# Antibody substitutions against a WGR domain-containing protein

Target, a WGR domain-containing protein: MTRPRMIFPKSRDSATSRAESKTDYEIYATYRRTTEGAFVGLLKVVRKTDGRLLFPFAGAPDIGPFDSGREAREAAQRYGENVVTGDLQNPEA

Starting antibody Fv: VH: QVQLQESGPGLVKPSETLSLTCTVSGFVSIGQKIHWVRQAPGKGLEWLGVIRVGIGTNYNTPFTSRLTISVDTSKNQFSLKLSSVTAADTAVYYCARHYLKALDHWGQGTLVTVSS VL: EIVLTQSPDFQSVTPKEKVTITCRASQSVGSNLHWYQQKPDQSPKLLIKHASTLASGIPSRFSGSGSGTDFTLTINSLEAEDAATYYCQQSYDKLWTFGQGTKLEIK

Folding the sequences together gives this model.
Amino acid sequence: MTRPRMIFPKSRDSATSRAESKTDYEIYATYRRTTEGAFVGLLKVVRKTDGRLLFPFAGAPDIGPFDSGREAREAAQRYGENVVTGDLQNPEA
Amino acid sequence: QVQLQESGPGLVKPSETLSLTCTVSGFVSIGQKIHWVRQAPGKGLEWLGVIRVGIGTNYNTPFTSRLTISVDTSKNQFSLKLSSVTAADTAVYYCARHYLKALDHWGQGTLVTVSS
Amino acid sequence: EIVLTQSPDFQSVTPKEKVTITCRASQSVGSNLHWYQQKPDQSPKLLIKHASTLASGIPSRFSGSGSGTDFTLTINSLEAEDAATYYCQQSYDKLWTFGQGTKLEIK
């Protein structure tokens, strides 16, 4: 079973099954340091069933600031988990 | 832009529970730290405590038995409850955002008067 | 508990003069000392973070110095709008504390 990758450009395949569980998503969480020494989370969420990028989206909020890179990454991970849970309940087309 | 706004009843009777809400916008609340600070009329600032969303709380020592700070992330709302209030709890209550171990944005404050 | 003692409690000053306010900590706080301005009927506003770093949007006439136990806030050329109460605050330990405040009035 191959790991899903970023899909650019996105396509919709009518034979692709719908996302049914959290294992149908990939969450990529990391951080960057700001010039003031604070940390912000960096997040990408991909739905594996059709390759759709769920995060970031236009107007997506910044994740931060935090006192440490660990805090920033943990917040990004948790935000990504919320994105996944929300998509499972009301999938984006 | 970061905004915080406190709300709640202005008058609370002695022995009852003071309950306040801080509504935030302009930042993601997950993993963030929000502090509560109060100021009795004509007096200085008193730190009450902090919540780190999803992790826990830390309260100033005199308040550990009476204070509860909580959050509803779906509403971007933080709450403060202070039980068994007396006249000494009359103050302006502020919520403020943690930034590099300082408080960079403050709400406008809400006055709570404890009186019969 | 780390006690912060400010000096003076109150000062009446003339515009354009230099003003110095001190904050002494009961034990070392390193550079974890911050300054706030509170104008009448307003919420506090962050002026200086980590002893000497100006907060965003703060005029350059404000400066801070010190480390350990002795800290100074300086206003180099006082303006009328600087009439306010000033507080120091430490974040060295889990239990944050504020100084008692220094009230500045304009003559």

The site combines a target helix (Glu71 to Asn82), a loop (Pro61 to Asp67) and a patch around Glu36 and Ala38. The starting antibody reaches it through its heavy-chain CDR loops. Numbering is sequential along each chain. All structures and binding outcomes here are computed, not measured.

## Round 1: heavy-chain Ile30Glu

The Ile30Glu variant is predicted to bind less tightly than the starting design. In CDR-H1, Ile30 rests against target Ala75, Arg78 and Tyr79. Glutamate keeps only Tyr79 and adds a hydrogen bond to target Asn82, while heavy-chain Arg52 loses its salt bridge to target Glu71. The new bond probably cannot repay the lost nonpolar packing, and isoleucine stays.

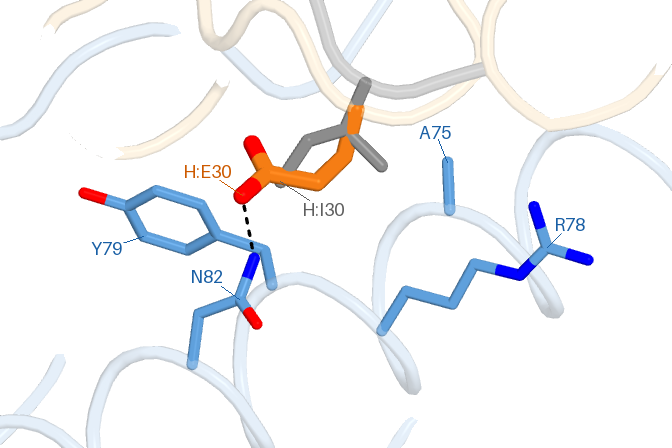
Heavy-chain Ile30Glu, old side chain gray and new orange, with target Ala75, Arg78, Tyr79 and Asn82 in blue. The close-ups each come from a single predicted structure, whose polar contacts are dashed; only those that persist from model to model count as bonds in the text.

## Round 2: heavy-chain Ser29Asn and Lys101His

With Ser29Asn and Lys101His, predicted affinity improves on the starting design. Ser29 in CDR-H1 has no stable partner, whereas asparagine meets target Asp62 and hydrogen-bonds to the Gly64 backbone. In CDR-H3, Lys101 only grazes target Asp67, while His101 packs against it and bonds to it through the backbone.

The pose also shifts. Heavy-chain Val28 leaves target Pro61, Ile63 and Tyr79, while heavy-chain Ile30 gains target Phe55, Pro61 and a backbone bond with Asp62. Neither substitution can be credited alone, and both are carried forward.

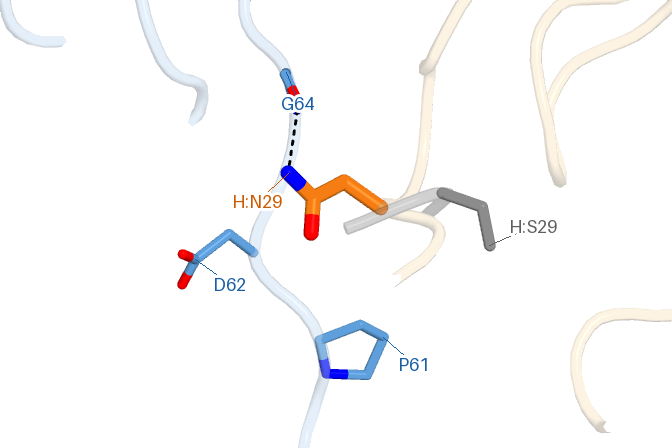
Heavy-chain Ser29Asn near target Pro61, Asp62 and Gly64, with the old antibody laid onto the new pose.

## Round 3: heavy-chain Arg52Tyr and Leu100Met

This variant is expected to bind about as well as the best design so far. In CDR-H2, Arg52 now sits near the like-charged target Arg78; tyrosine removes that charge but finds no lasting contact. In CDR-H3, methionine extends leucine's contact with target Ala38 to Glu36 and Gly37. The effects may be small or may cancel, and neither substitution is kept.

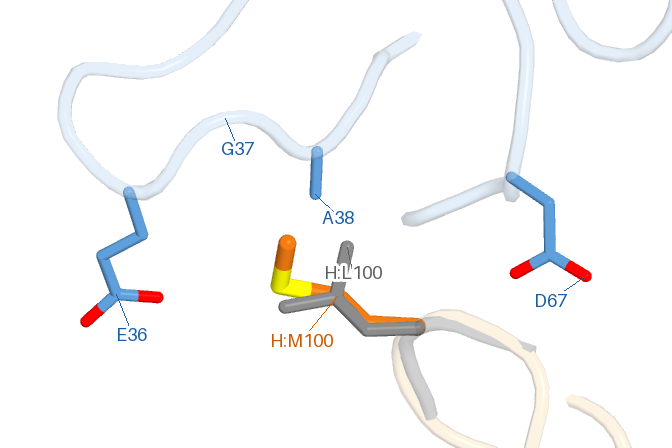
Heavy-chain Leu100Met with target Glu36, Gly37, Ala38 and Asp67.

## Round 4: heavy-chain Gln32His

For Gln32His, the prediction is a probable impairment relative to the best design so far. Gln32 in CDR-H1 has no consistent contact in the current pose, and histidine merely brushes target Gly64. Heavy-chain Arg52 even regains its salt bridge to target Glu71, so the contacts do not explain the decline.

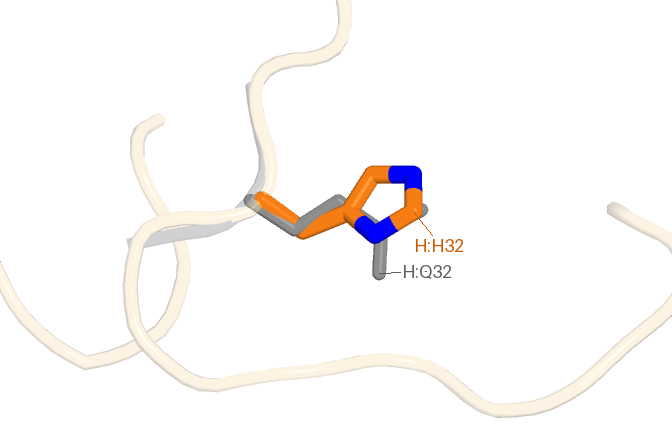
Heavy-chain Gln32His, with no target residue near enough to draw.

## Round 5: heavy-chain Ile55Val

Ile55Val seems to hurt predicted binding. Ile55 in CDR-H2 lies against Ala75, Arg78 and Tyr79 of the target helix. Valine, one carbon shorter, no longer reaches Tyr79, suggesting that length matters here as well as hydrophobicity.

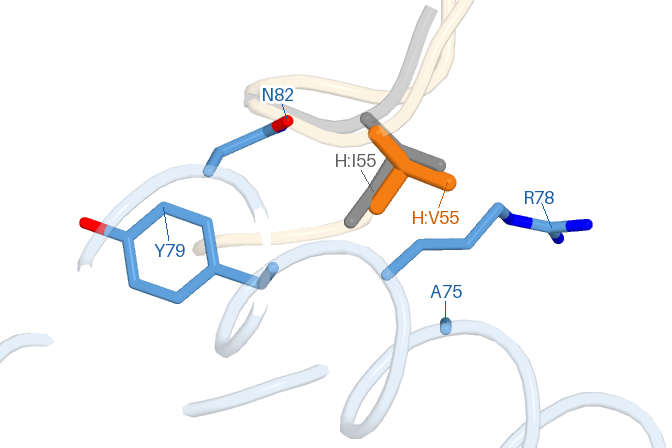
Heavy-chain Ile55Val with target Ala75, Arg78, Tyr79 and Asn82.

## Round 6: heavy-chain Ile30Met and Leu100His

As modelled, this variant should bind far less tightly than the best design so far. Ile30 nestles among target Phe55, Pro61, Ile63 and Tyr79, its backbone paired with those of Asp62 and Gly64. Heavy-chain Leu100 touches target Ala38. The variant cannot be placed reliably, so its contacts are unknown. Methionine's flexibility or histidine's polarity could be responsible.

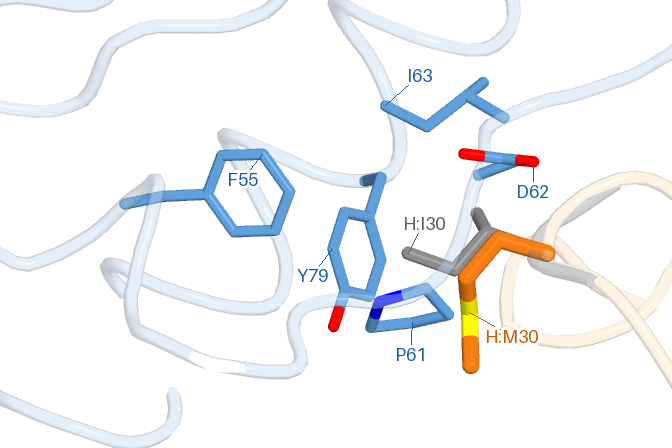
Heavy-chain Ile30Met with target Phe55, Pro61, Asp62, Ile63 and Tyr79.

## Round 7: heavy-chain Gly31Phe and Tyr99Arg

Predicted affinity declines steeply with this pair. Gly31 in CDR-H1 just reaches target Phe66, while Tyr99 in CDR-H3 hydrogen-bonds to target Glu36 and covers Ala38 and Pro65. No dependable complex emerges after the change. Arginine could in principle pair with that glutamate, but losing the tyrosine ring or crowding position 31 may cost more.

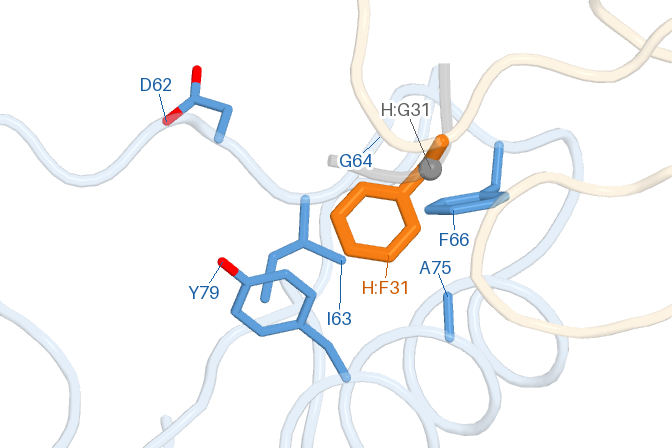
Heavy-chain Gly31Phe with target Asp62, Ile63, Gly64, Phe66, Ala75 and Tyr79.

## Round 8: heavy-chain Gly31Tyr

The Gly31Tyr variant is expected to bind far less avidly than the best design so far. Replacing glycine alone is enough to leave the binding mode uncertain. Its faint contact with target Phe66 may reflect a space too tight for a ring.

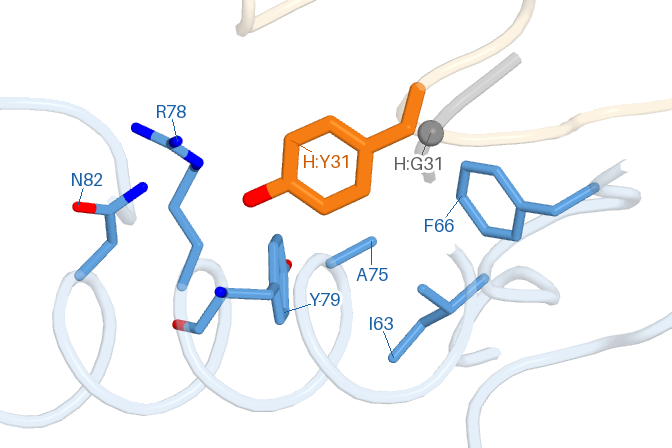
Heavy-chain Gly31Tyr with target Ile63, Phe66, Ala75, Arg78, Tyr79 and Asn82.

## Round 9: heavy-chain Gly31Ile

Gly31Ile is modelled as a severe impairment. Glycine's light touch on target Phe66 again gives way to an unresolved complex, so the problem extends beyond aromatic rings. The position may need glycine's small size or its backbone freedom.

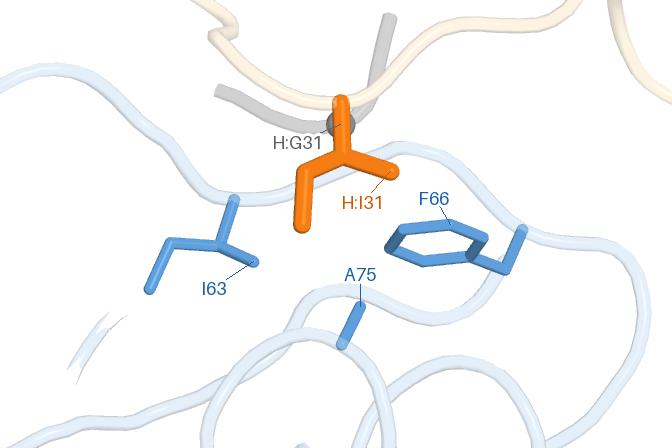
Heavy-chain Gly31Ile with target Ile63, Phe66 and Ala75.

## Round 10: heavy-chain Gly54Phe

Gly54Phe seems to help predicted binding over the best design so far, still that of round 2. This CDR-H2 glycine makes a backbone hydrogen bond to target Asn82. Phenylalanine preserves it and lays a ring against target Tyr79, probably burying more nonpolar surface. The substitution is carried forward.

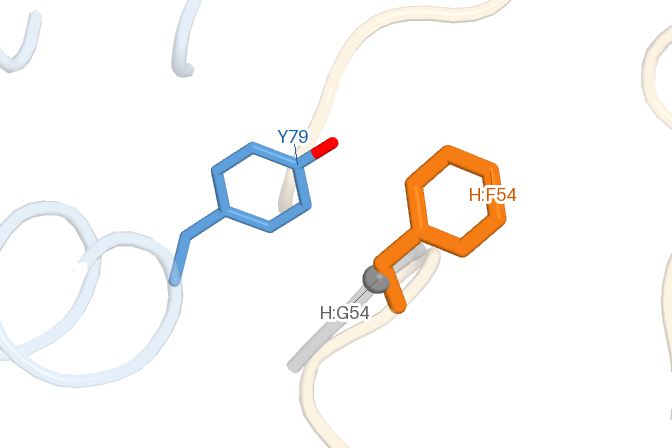
Heavy-chain Gly54Phe with target Tyr79.

## Round 11: heavy-chain Gln32His and Ile55Val

This variant is predicted to bind far less tightly than the best design so far, which now includes Phe54. Neither residue at position 32 engages the target consistently, and valine trades target Tyr79 for Glu74. Heavy-chain Phe54 touches target Asn82 but loses its hydrogen bond there. Salt bridges from heavy-chain Arg52 to target Glu71 and Glu74 apparently cannot compensate.

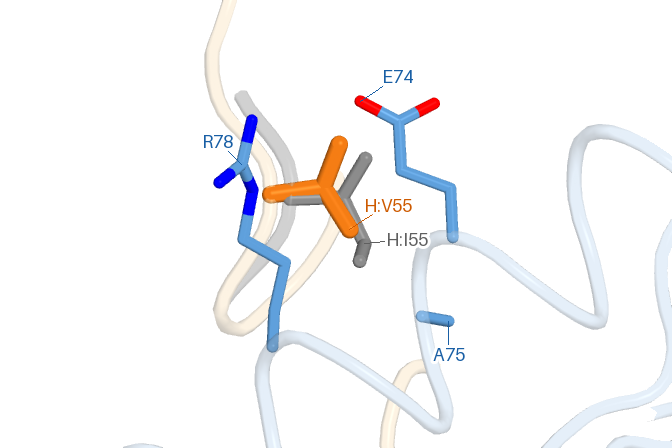
Heavy-chain Ile55Val near target Glu74, Ala75 and Arg78, with the old antibody laid onto the new pose.

## Round 12: heavy-chain Arg52Ser and His98Asn

Computed affinity declines from the best design so far. Serine removes the like charge near target Arg78 but scarcely reaches Phe66. In CDR-H3, asparagine retains histidine's hydrogen bond to target Asp67. Despite extra packing elsewhere, heavy-chain Phe54 loses its bond to target Asn82, which may contribute.

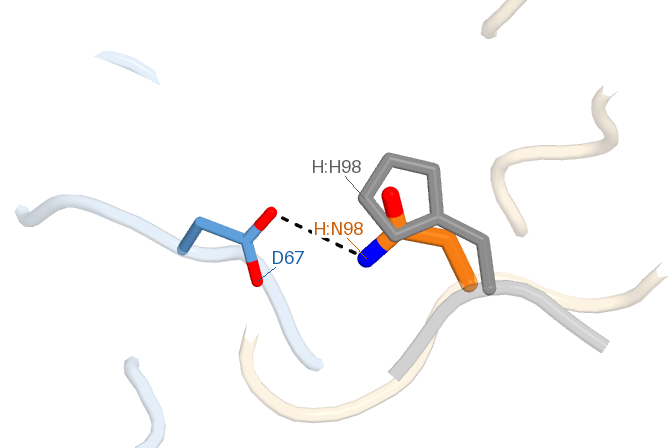
Heavy-chain His98Asn with target Asp67.

## Round 13: heavy-chain Ile30Leu and Leu100Tyr

This variant is expected to bind far less avidly than the best design so far. No trustworthy pose remains to compare. Leucine's different branching may fit poorly between target Phe55 and Tyr79, or tyrosine may be too bulky where Leu100 meets target Glu36 and Ala38.

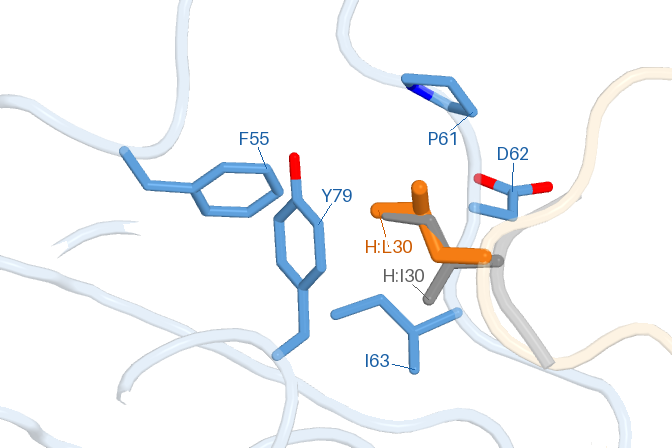
Heavy-chain Ile30Leu with target Phe55, Pro61, Asp62, Ile63 and Tyr79.

## Round 14: heavy-chain Gly31Ala and His98Lys

The prediction for this pair is a large impairment. Alanine makes fuller contact with target Phe66, and lysine replaces the hydrogen bond to target Asp67 with a salt bridge. However, heavy-chain Asn29 stops packing against target Asp62, and heavy-chain Ile30 and Phe54 lose backbone bonds to target Gly64 and Asn82, respectively. Even a methyl group at position 31 may displace the loop, though lysine could share the blame.

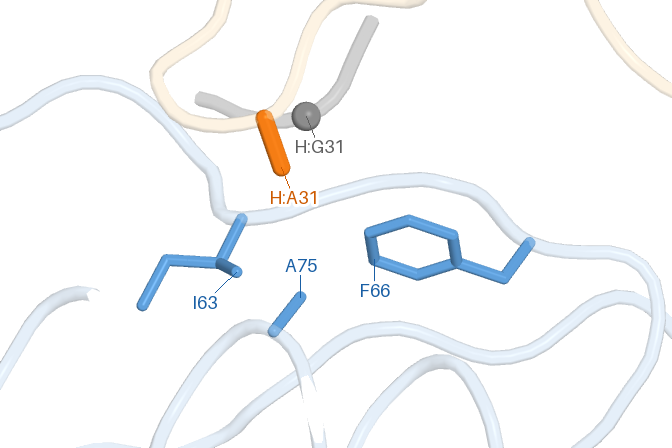
Heavy-chain Gly31Ala with target Ile63, Phe66 and Ala75.

## Round 15: heavy-chain Gln32His

On the design carrying Phe54, Gln32His seems to hurt predicted binding greatly. Histidine skims target Gly64, where glutamine has no firm contact. Some contacts form elsewhere, but heavy-chain Ile30 leaves target Phe55 and heavy-chain Phe54 loses its bond to target Asn82. The harm is probably indirect, through loop positioning.

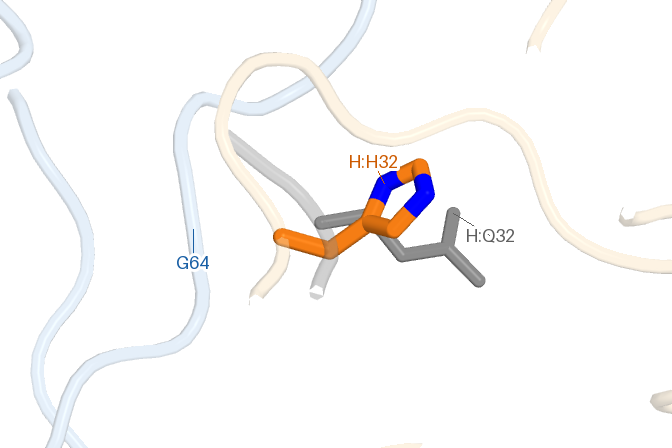
Heavy-chain Gln32His with target Gly64.

## The resulting design

The best design overall carries heavy-chain Ser29Asn, Gly54Phe and Lys101His. It is predicted to bind far better than the start, with a confidently modelled interface.

Final sequence: VH: QVQLQESGPGLVKPSETLSLTCTVSGFVNIGQKIHWVRQAPGKGLEWLGVIRVFIGTNYNTPFTSRLTISVDTSKNQFSLKLSSVTAADTAVYYCARHYLHALDHWGQGTLVTVSS VL: EIVLTQSPDFQSVTPKEKVTITCRASQSVGSNLHWYQQKPDQSPKLLIKHASTLASGIPSRFSGSGSGTDFTLTINSLEAEDAATYYCQQSYDKLWTFGQGTKLEIK

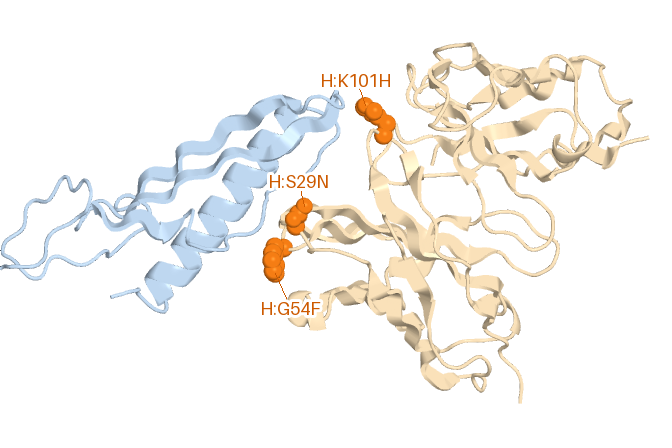
The final complex, target pale blue and antibody pale orange, with side chains that differ from the start as orange spheres.

## What this target wants from a binder

The predictions favor hydrophobic packing around target Tyr79, supplied by heavy-chain Ile30, Ile55 and an aromatic ring at position 54. Along the target loop, they favor hydrogen bonds from heavy-chain Asn29 and the Ile30 backbone, with heavy-chain His98 and His101 engaging target Asp67. Heavy-chain Tyr99 and Leu100 cover the target's Glu36 and Ala38 patch, and heavy-chain Lys33 supplies a positive charge for target Glu71.

They also favor keeping heavy-chain Gly31 and Gln32, although these hardly contact the target. They disfavor a negative charge at heavy-chain position 30, a shorter side chain at 55, and new salt bridges that come at the expense of existing packing and backbone hydrogen bonds.